# Changing a minibinder against an Aliagarivorans invasion associated locus B family protein

The target was an invasion associated locus B family protein from Aliagarivorans, possibly a single domain of it.

Target sequence: MLNKLFVLLTAGLMAGQVFAANKQDFESWTLDCQAELCNISQLIMKRDGDMADVIAGISFIQLSEFAVLRLRLAPGIEAKKGVGIKIDQFKALHLPLTGCDERTCELNVKVDAQLLSQMRQGRVMSVAYIHDQQQQSLPVVLHGFDQAYLQLNND

Starting minibinder: MKIKDFKNFEDIIEFLKEVDEDNAEELIEMFKVLRIFKKGDKEYYGEVKKKGNKYYLYLRKGDKLGDPLFENLTLKDLKKLYLAFR

The two are predicted to dock like this:
């Protein structure tokens, strides 16, 4: 009496492949975890001939009661005008620099629920500032941020 | 005061793994030598103060402190910020 049944493979073994690496990429965003201390970052590059130079860094750091968005921008930004941040068609934010040195100007933004929601839903964050008396605008692609954020909170 | 001399990134991670509430002062001391940024010849270092069960991160210029940069931090929050500013 020959019964059935050789069922079945389980595709569940695919879920067993855990990355041993400390970093995961989600489009333009990288989730980097070291000893369960994680951040989500993007590096902005400018092509100069055959070389690409890092011209800005964006880091999202989840803390227990809030998150911090840390932007490292070009040196020599006019401090009195600060930095404008606008996501798609949402209302712009105007924020002061934390400070500048010879390599970068930096701002640290406390991320509230509204800004977080806009970063998770949005497509482009425009970062605007005055450098050499001219307005500059730096596009930050948001595609992949929500996926990195979801992964950060599932760990 | 005991300032640790980290040789590489892995030494920093191992240090942070060993920090808990019983020895949190070791991390607080490391913020004091952490240069967060420099403007011209002025250097801004970390200064952490514990108030109750929460931590407060200041920027220190010489012997002056302003308002805290971040408030109501846990010890784990401090670890993340140390890695960010190192």
């Amino acid at each position: 009496m020959l019964n059935k049944l050789f069922v079945l493979l389980t595709a569940g073994l695919m879920a067993g492949q855990v990355f041993a690496a400390n970093k995961q990429d989600f489009e333009s965003w990288t989730l980097d975890c070291q000893a369960e201390l994680c951040n989500i970052s993007q590096l902005i590059m400018k092509r100069d001939g055959d070389m690409a130079d890092v011209i800005a860094g964006i880091s999202f750091i989840q803390l227990s009661e809030f998150a911090v968005l840390r932007l490292r921008l070009a040196p020599g930004i006019e401090a009195k005008k600060g930095v404008g941040i606008k996501i798609d068609q949402f209302k712009a934010l105007h924020l002061p620099l934390t400070g500048c040195d010879e390599r970068t100007c930096e701002l640290n933004v406390k991320v509230d629920a509204q800004l977080l929601s806009q970063m998770r839903q949005g497509r482009v964050m425009s970062v605007a500032y005055i450098h050499d008396q001219q307005q500059q605008s730096l596009p930050v692609v948001l595609h992949g941020f929500d996926q990195a954020y979801l992964q950060l909170n599932n760990d | 005061m005991k300032i640790k001399d980290f040789k590489n990134f892995e030494d920093i991670i191992e240090f942070l793994k060993e920090v808990d509430e019983d020895n949190a002062e070791e991390l607080i001391e490391m913020f004091k030598v952490l240069r967060i940024f420099k403007k011209g010849d002025k250097e801004y270092y970390g200064e952490v103060k514990k108030k109750g069960n929460k931590y407060y991160l200041y920027l220190r210029k010489g012997d002056k402190l302003g308002d805290p940069l971040f408030e109501n931090l846990t010890l784990k929050d401090l670890k993340k910020l140390y890695l960010a500013f190192r």

Every structure and outcome here came from computational prediction, and binding was never measured.

## The binder's first strand and third helix

The first candidate, K39R, was predicted to diminish binding sharply. Both lysine and arginine only grazed the target's C100 from the binder's first strand. Elsewhere, binder K17 lost contact with target A35, and binder K76 and K79 came away from target L37. The charge was conserved, and the local contacts did not explain these distant losses.

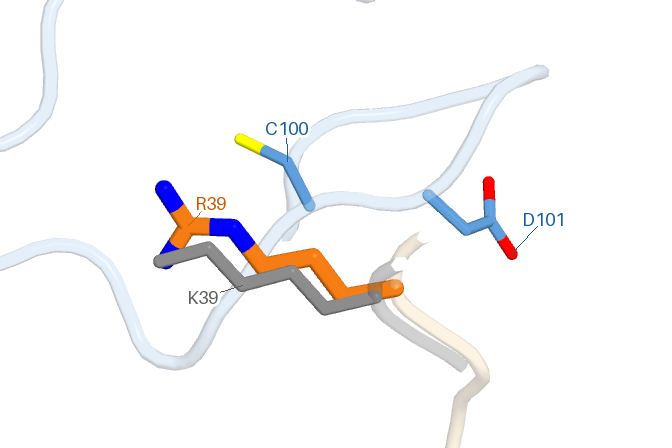
K39R beside target C100 and D101, with the old side chain gray, the new one orange and target residues blue. Only one of the repeated predictions is pictured each time, with dashes for its possible hydrogen bonds; the text follows the consensus of the predictions, so the two can differ.

K54T+K80F scored far below the starting design and gave no reliable docking. Binder K54, in the third strand, had formed a salt bridge with target E65. Binder K80, in the third helix, had lain against target L37, I61 and L63 while hydrogen bonding to the backbone of Q62. Neither replacement could supply lysine's charged tip, but their effects could not be separated.

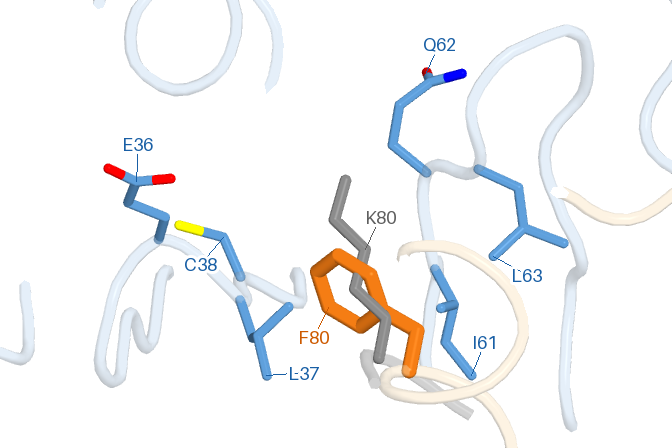
K80F with target E36, L37, C38, I61, Q62 and L63.

With L81K, predicted binding was greatly reduced. The original leucine, also in the third helix, had rested on target L63, and the variant could not be placed with confidence. Putting a charge into that hydrophobic contact was probably costly.

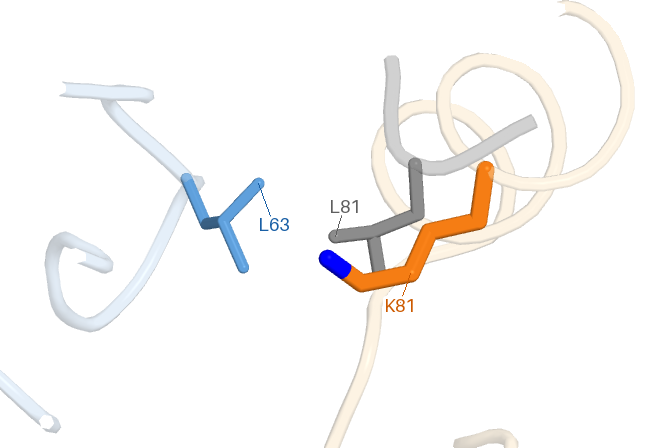
L81K laid onto the earlier pose, next to target L63.

D77Y was predicted to impair binding severely, leaving the complex uncertain. From the same helix, binder D77 had touched target L63 and S64 and hydrogen bonded to both the backbone and side chain of S64. A short carboxylate can accept such bonds at close range, an arrangement that a bulky tyrosine presumably could not reproduce.

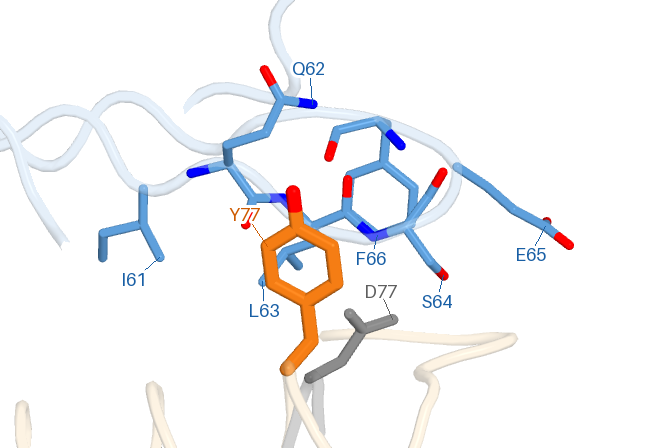
D77Y laid onto the earlier pose, with target I61 through F66.

Predicted binding was essentially unchanged by I13L+F37L. In the binder's first helix, leucine at 13 met target Q34 as isoleucine had. In the first strand, leucine at 37 covered target T98 and G99 as phenylalanine had, suggesting that the ring was dispensable. Binder K38 gained a salt bridge to target E102 with no net benefit, and the changes were not kept.

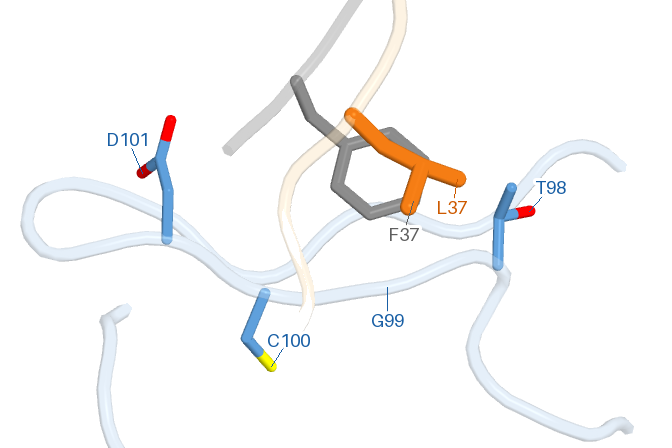
F37L with target T98, G99, C100 and D101.

K39P scored below the starting design. Position 39 still only brushed target C100, but the binder shifted, losing the contacts of its K17 with target A35 and its K76 with target L37, plus the salt bridge from its K54 to target E65. Since both proline and arginine did harm here, lysine may have helped set the binder's orientation indirectly.

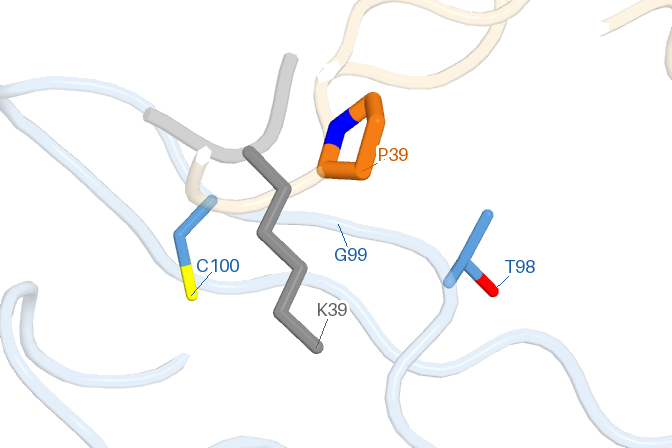
K39P near target T98, G99 and C100, with the old binder laid onto the new pose.

D77P was predicted to diminish binding drastically, and no dependable pose emerged. Like tyrosine, proline removed the carboxylate that had bonded to target S64, the likeliest shared cause. It could also have distorted the binder's third helix.

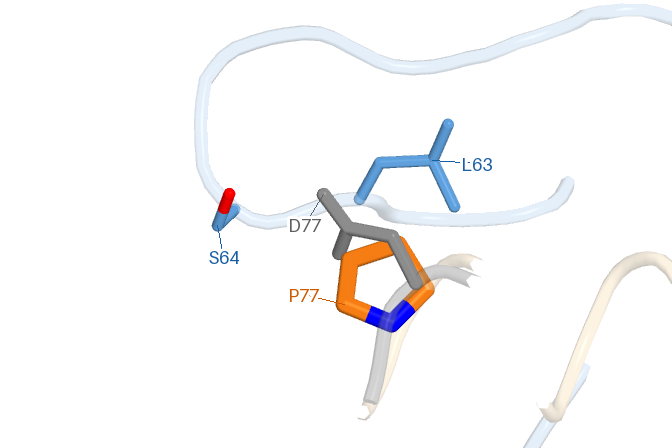
D77P laid onto the earlier pose, beside target L63 and S64.

## Around the target's F66 and N108

L73I+F85Y scored far below the starting design. Binder loop position 73 stayed against target F66. Near the end of the third helix, tyrosine at 85 kept phenylalanine's contact with target R70, reached E106 and added hydrogen bonds to E106 and N108. Meanwhile, binder K54 lost its salt bridge to target E65. Extra hydrogen bonds were evidently no guarantee of a better prediction, though this pair could not show which change was responsible.

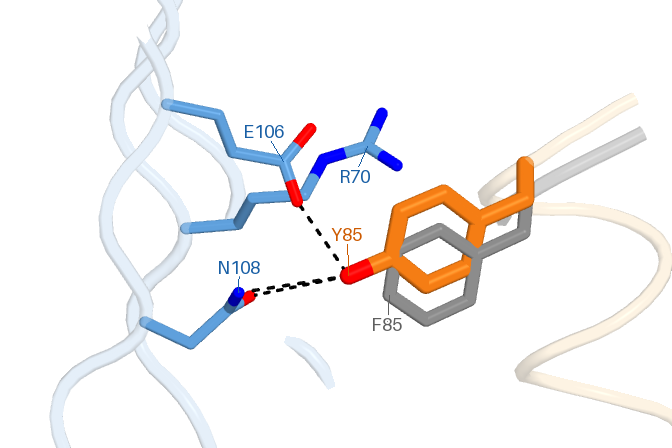
F85Y with target R70, E106 and N108.

For K39R+F70L, predicted binding was again much reduced. In the binder's loop, F70 had spanned target F66, V68 and N108, whereas the smaller leucine no longer reached N108. Binder R39 gained a backbone hydrogen bond with target C100, binder K38 paired with target E102, and binder A84 touched target I61. K39R had already fared badly alone, so the effect of F70L remained unclear.

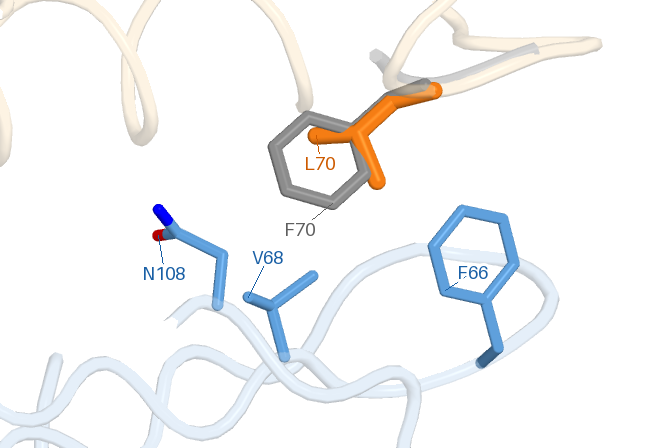
F70L with target F66, V68 and N108.

L73F+K80R was predicted to impair binding heavily and yielded no convincing complex. It enlarged both the binder leucine that had met target F66 and the lysine that had lain across target L37, I61 and L63. Crowding at either site was plausible, even with the positive charge preserved. The starting sequence remained the best design so far.

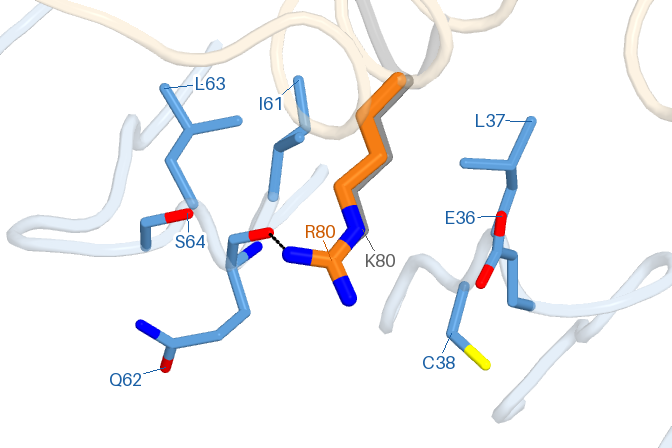
K80R with target E36 to C38 and I61 to S64.

## The target's T98 to E102 stretch and the neighboring contacts

F37G+L69M was predicted to boost binding and became the best design so far. Glycine at binder position 37 gave up the packing on target T98 and G99, retaining just a glancing contact with T98. In the binder's loop, L69 had hardly reached target T98, while the flexible methionine settled against target N108.

Binder K38 also gained a backbone-to-backbone hydrogen bond with target C100, binder R35 formed a salt bridge with target D101, and binder K76 met target E36. Removing the ring may have let the two backbones approach, but neither change was tested alone.

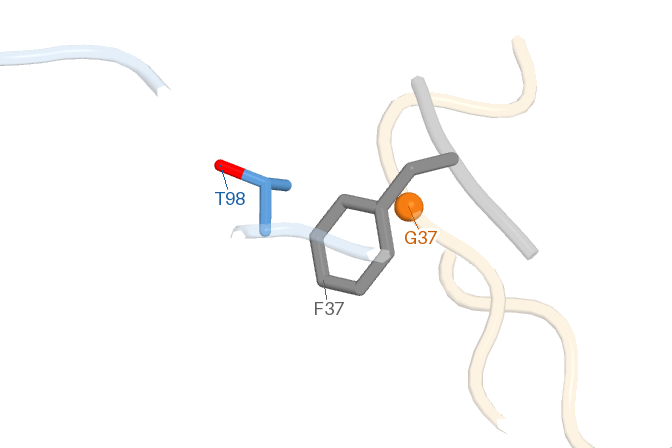
F37G near target T98, with the old binder laid onto the new pose.

G37A, made on that design, was predicted to improve binding further and was carried forward with M69. Alanine's methyl group restored packing against target T98. Binder K38 gained a salt bridge to target E102, while binder K76 lost one to target E36. Alanine probably filled a small gap without bringing back the bulk of phenylalanine, and it may also have steadied the strand relative to glycine.

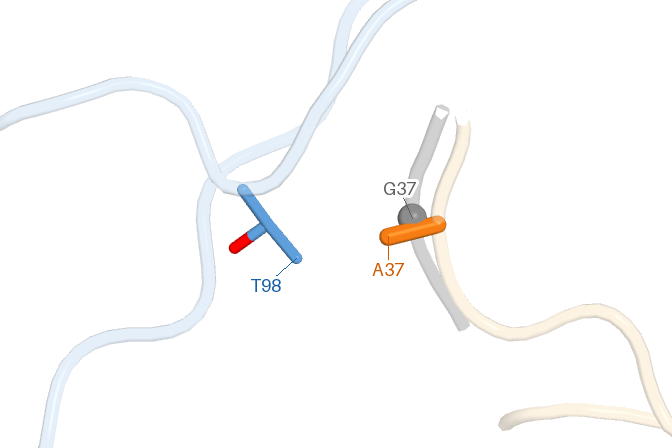
G37A next to target T98.

K38L scored far below the best design so far, the one carrying A37 and M69. Binder K38 had combined a backbone hydrogen bond to target C100, packing on D101 and a salt bridge to E102. Leucine retained only the D101 contact. A hydrophobic side chain was likely a poor partner for this acidic target loop.

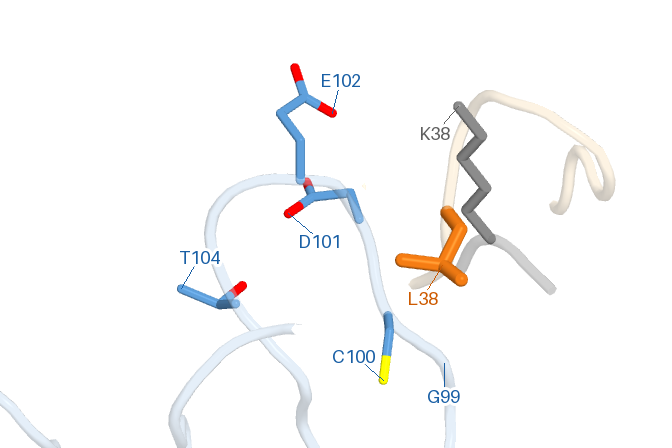
K38L with target G99 through E102 and T104.

L73I, this time alone, was predicted to diminish binding steeply. The binder's leucine had rested on target F66, but with isoleucine the docking became uncertain. The two are equal in size, so branching nearer the backbone may have spoiled the fit or the loop's shape. Both earlier pairs that altered L73 had also fared badly, consistent with a need for leucine's particular shape.

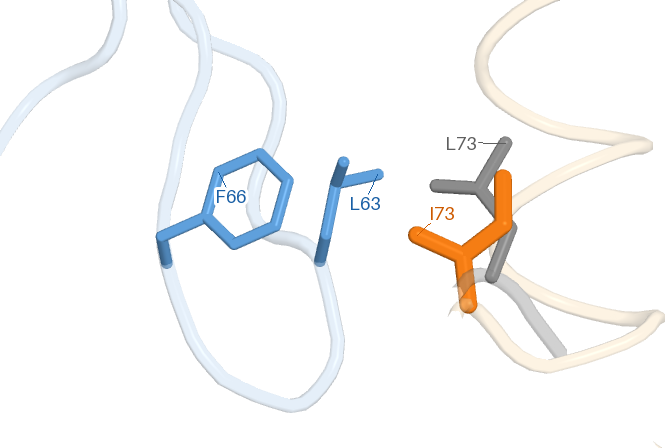
L73I with target L63 and F66.

With M30N+K38E, predicted binding was strongly reduced. Position 30, in the binder's second helix, had no consistent target contact before or after. Glutamate at 38 kept the backbone bond to target C100 and the packing on D101, but lost the salt bridge to E102. The binder shifted, separating its K54 from target E65 and its K76 from target L37. Charge repulsion would fit, since K38L also pointed to a need for positive charge, but M30N could have contributed through the binder's fold.

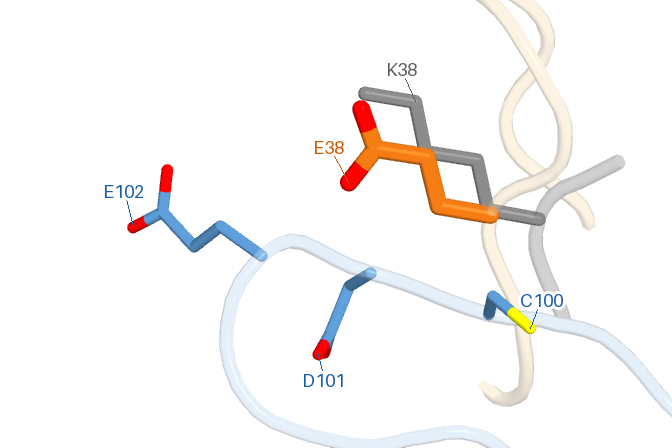
K38E with target C100, D101 and E102.

## The whole interface

The best design overall differed from the start by F37A+L69M. It scored far above the starting design, with a confidently predicted interface.

Final sequence: MKIKDFKNFEDIIEFLKEVDEDNAEELIEMFKVLRIAKKGDKEYYGEVKKKGNKYYLYLRKGDKLGDPMFENLTLKDLKKLYLAFR

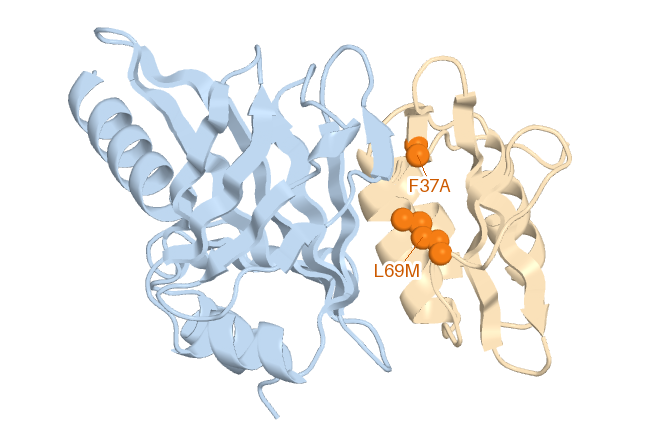
The final complex, with the target pale blue, the binder pale orange and the changed side chains A37 and M69 as orange spheres.

Along the target's T98 to E102 stretch, the predictions favored a small side chain at binder position 37, with alanine ahead of glycine, and lysine at 38 for backbone pairing with target C100 and a salt bridge to E102. Binder R35 complemented target D101. Methionine at binder 69 reached target N108, although its own contribution was never isolated.

Around the target's L63 to F66 loop, they favored aspartate at binder 77 to bond with S64, leucine at 81 against L63, and leucine at 73 against F66. The binder's K54, F70, K80 and F85 supplied further charge pairing and packing, but were changed only in pairs, so their individual needs were less certain. Its first and third helices also covered target Q34, A35 and L37.

The predictions argued against removing the positive charge at binder 38, putting tyrosine or proline at 77, and placing lysine against target L63 from position 81. Even conservative swaps called for caution: both L73I and K39R were predicted to impair binding severely, although K39 scarcely met the target.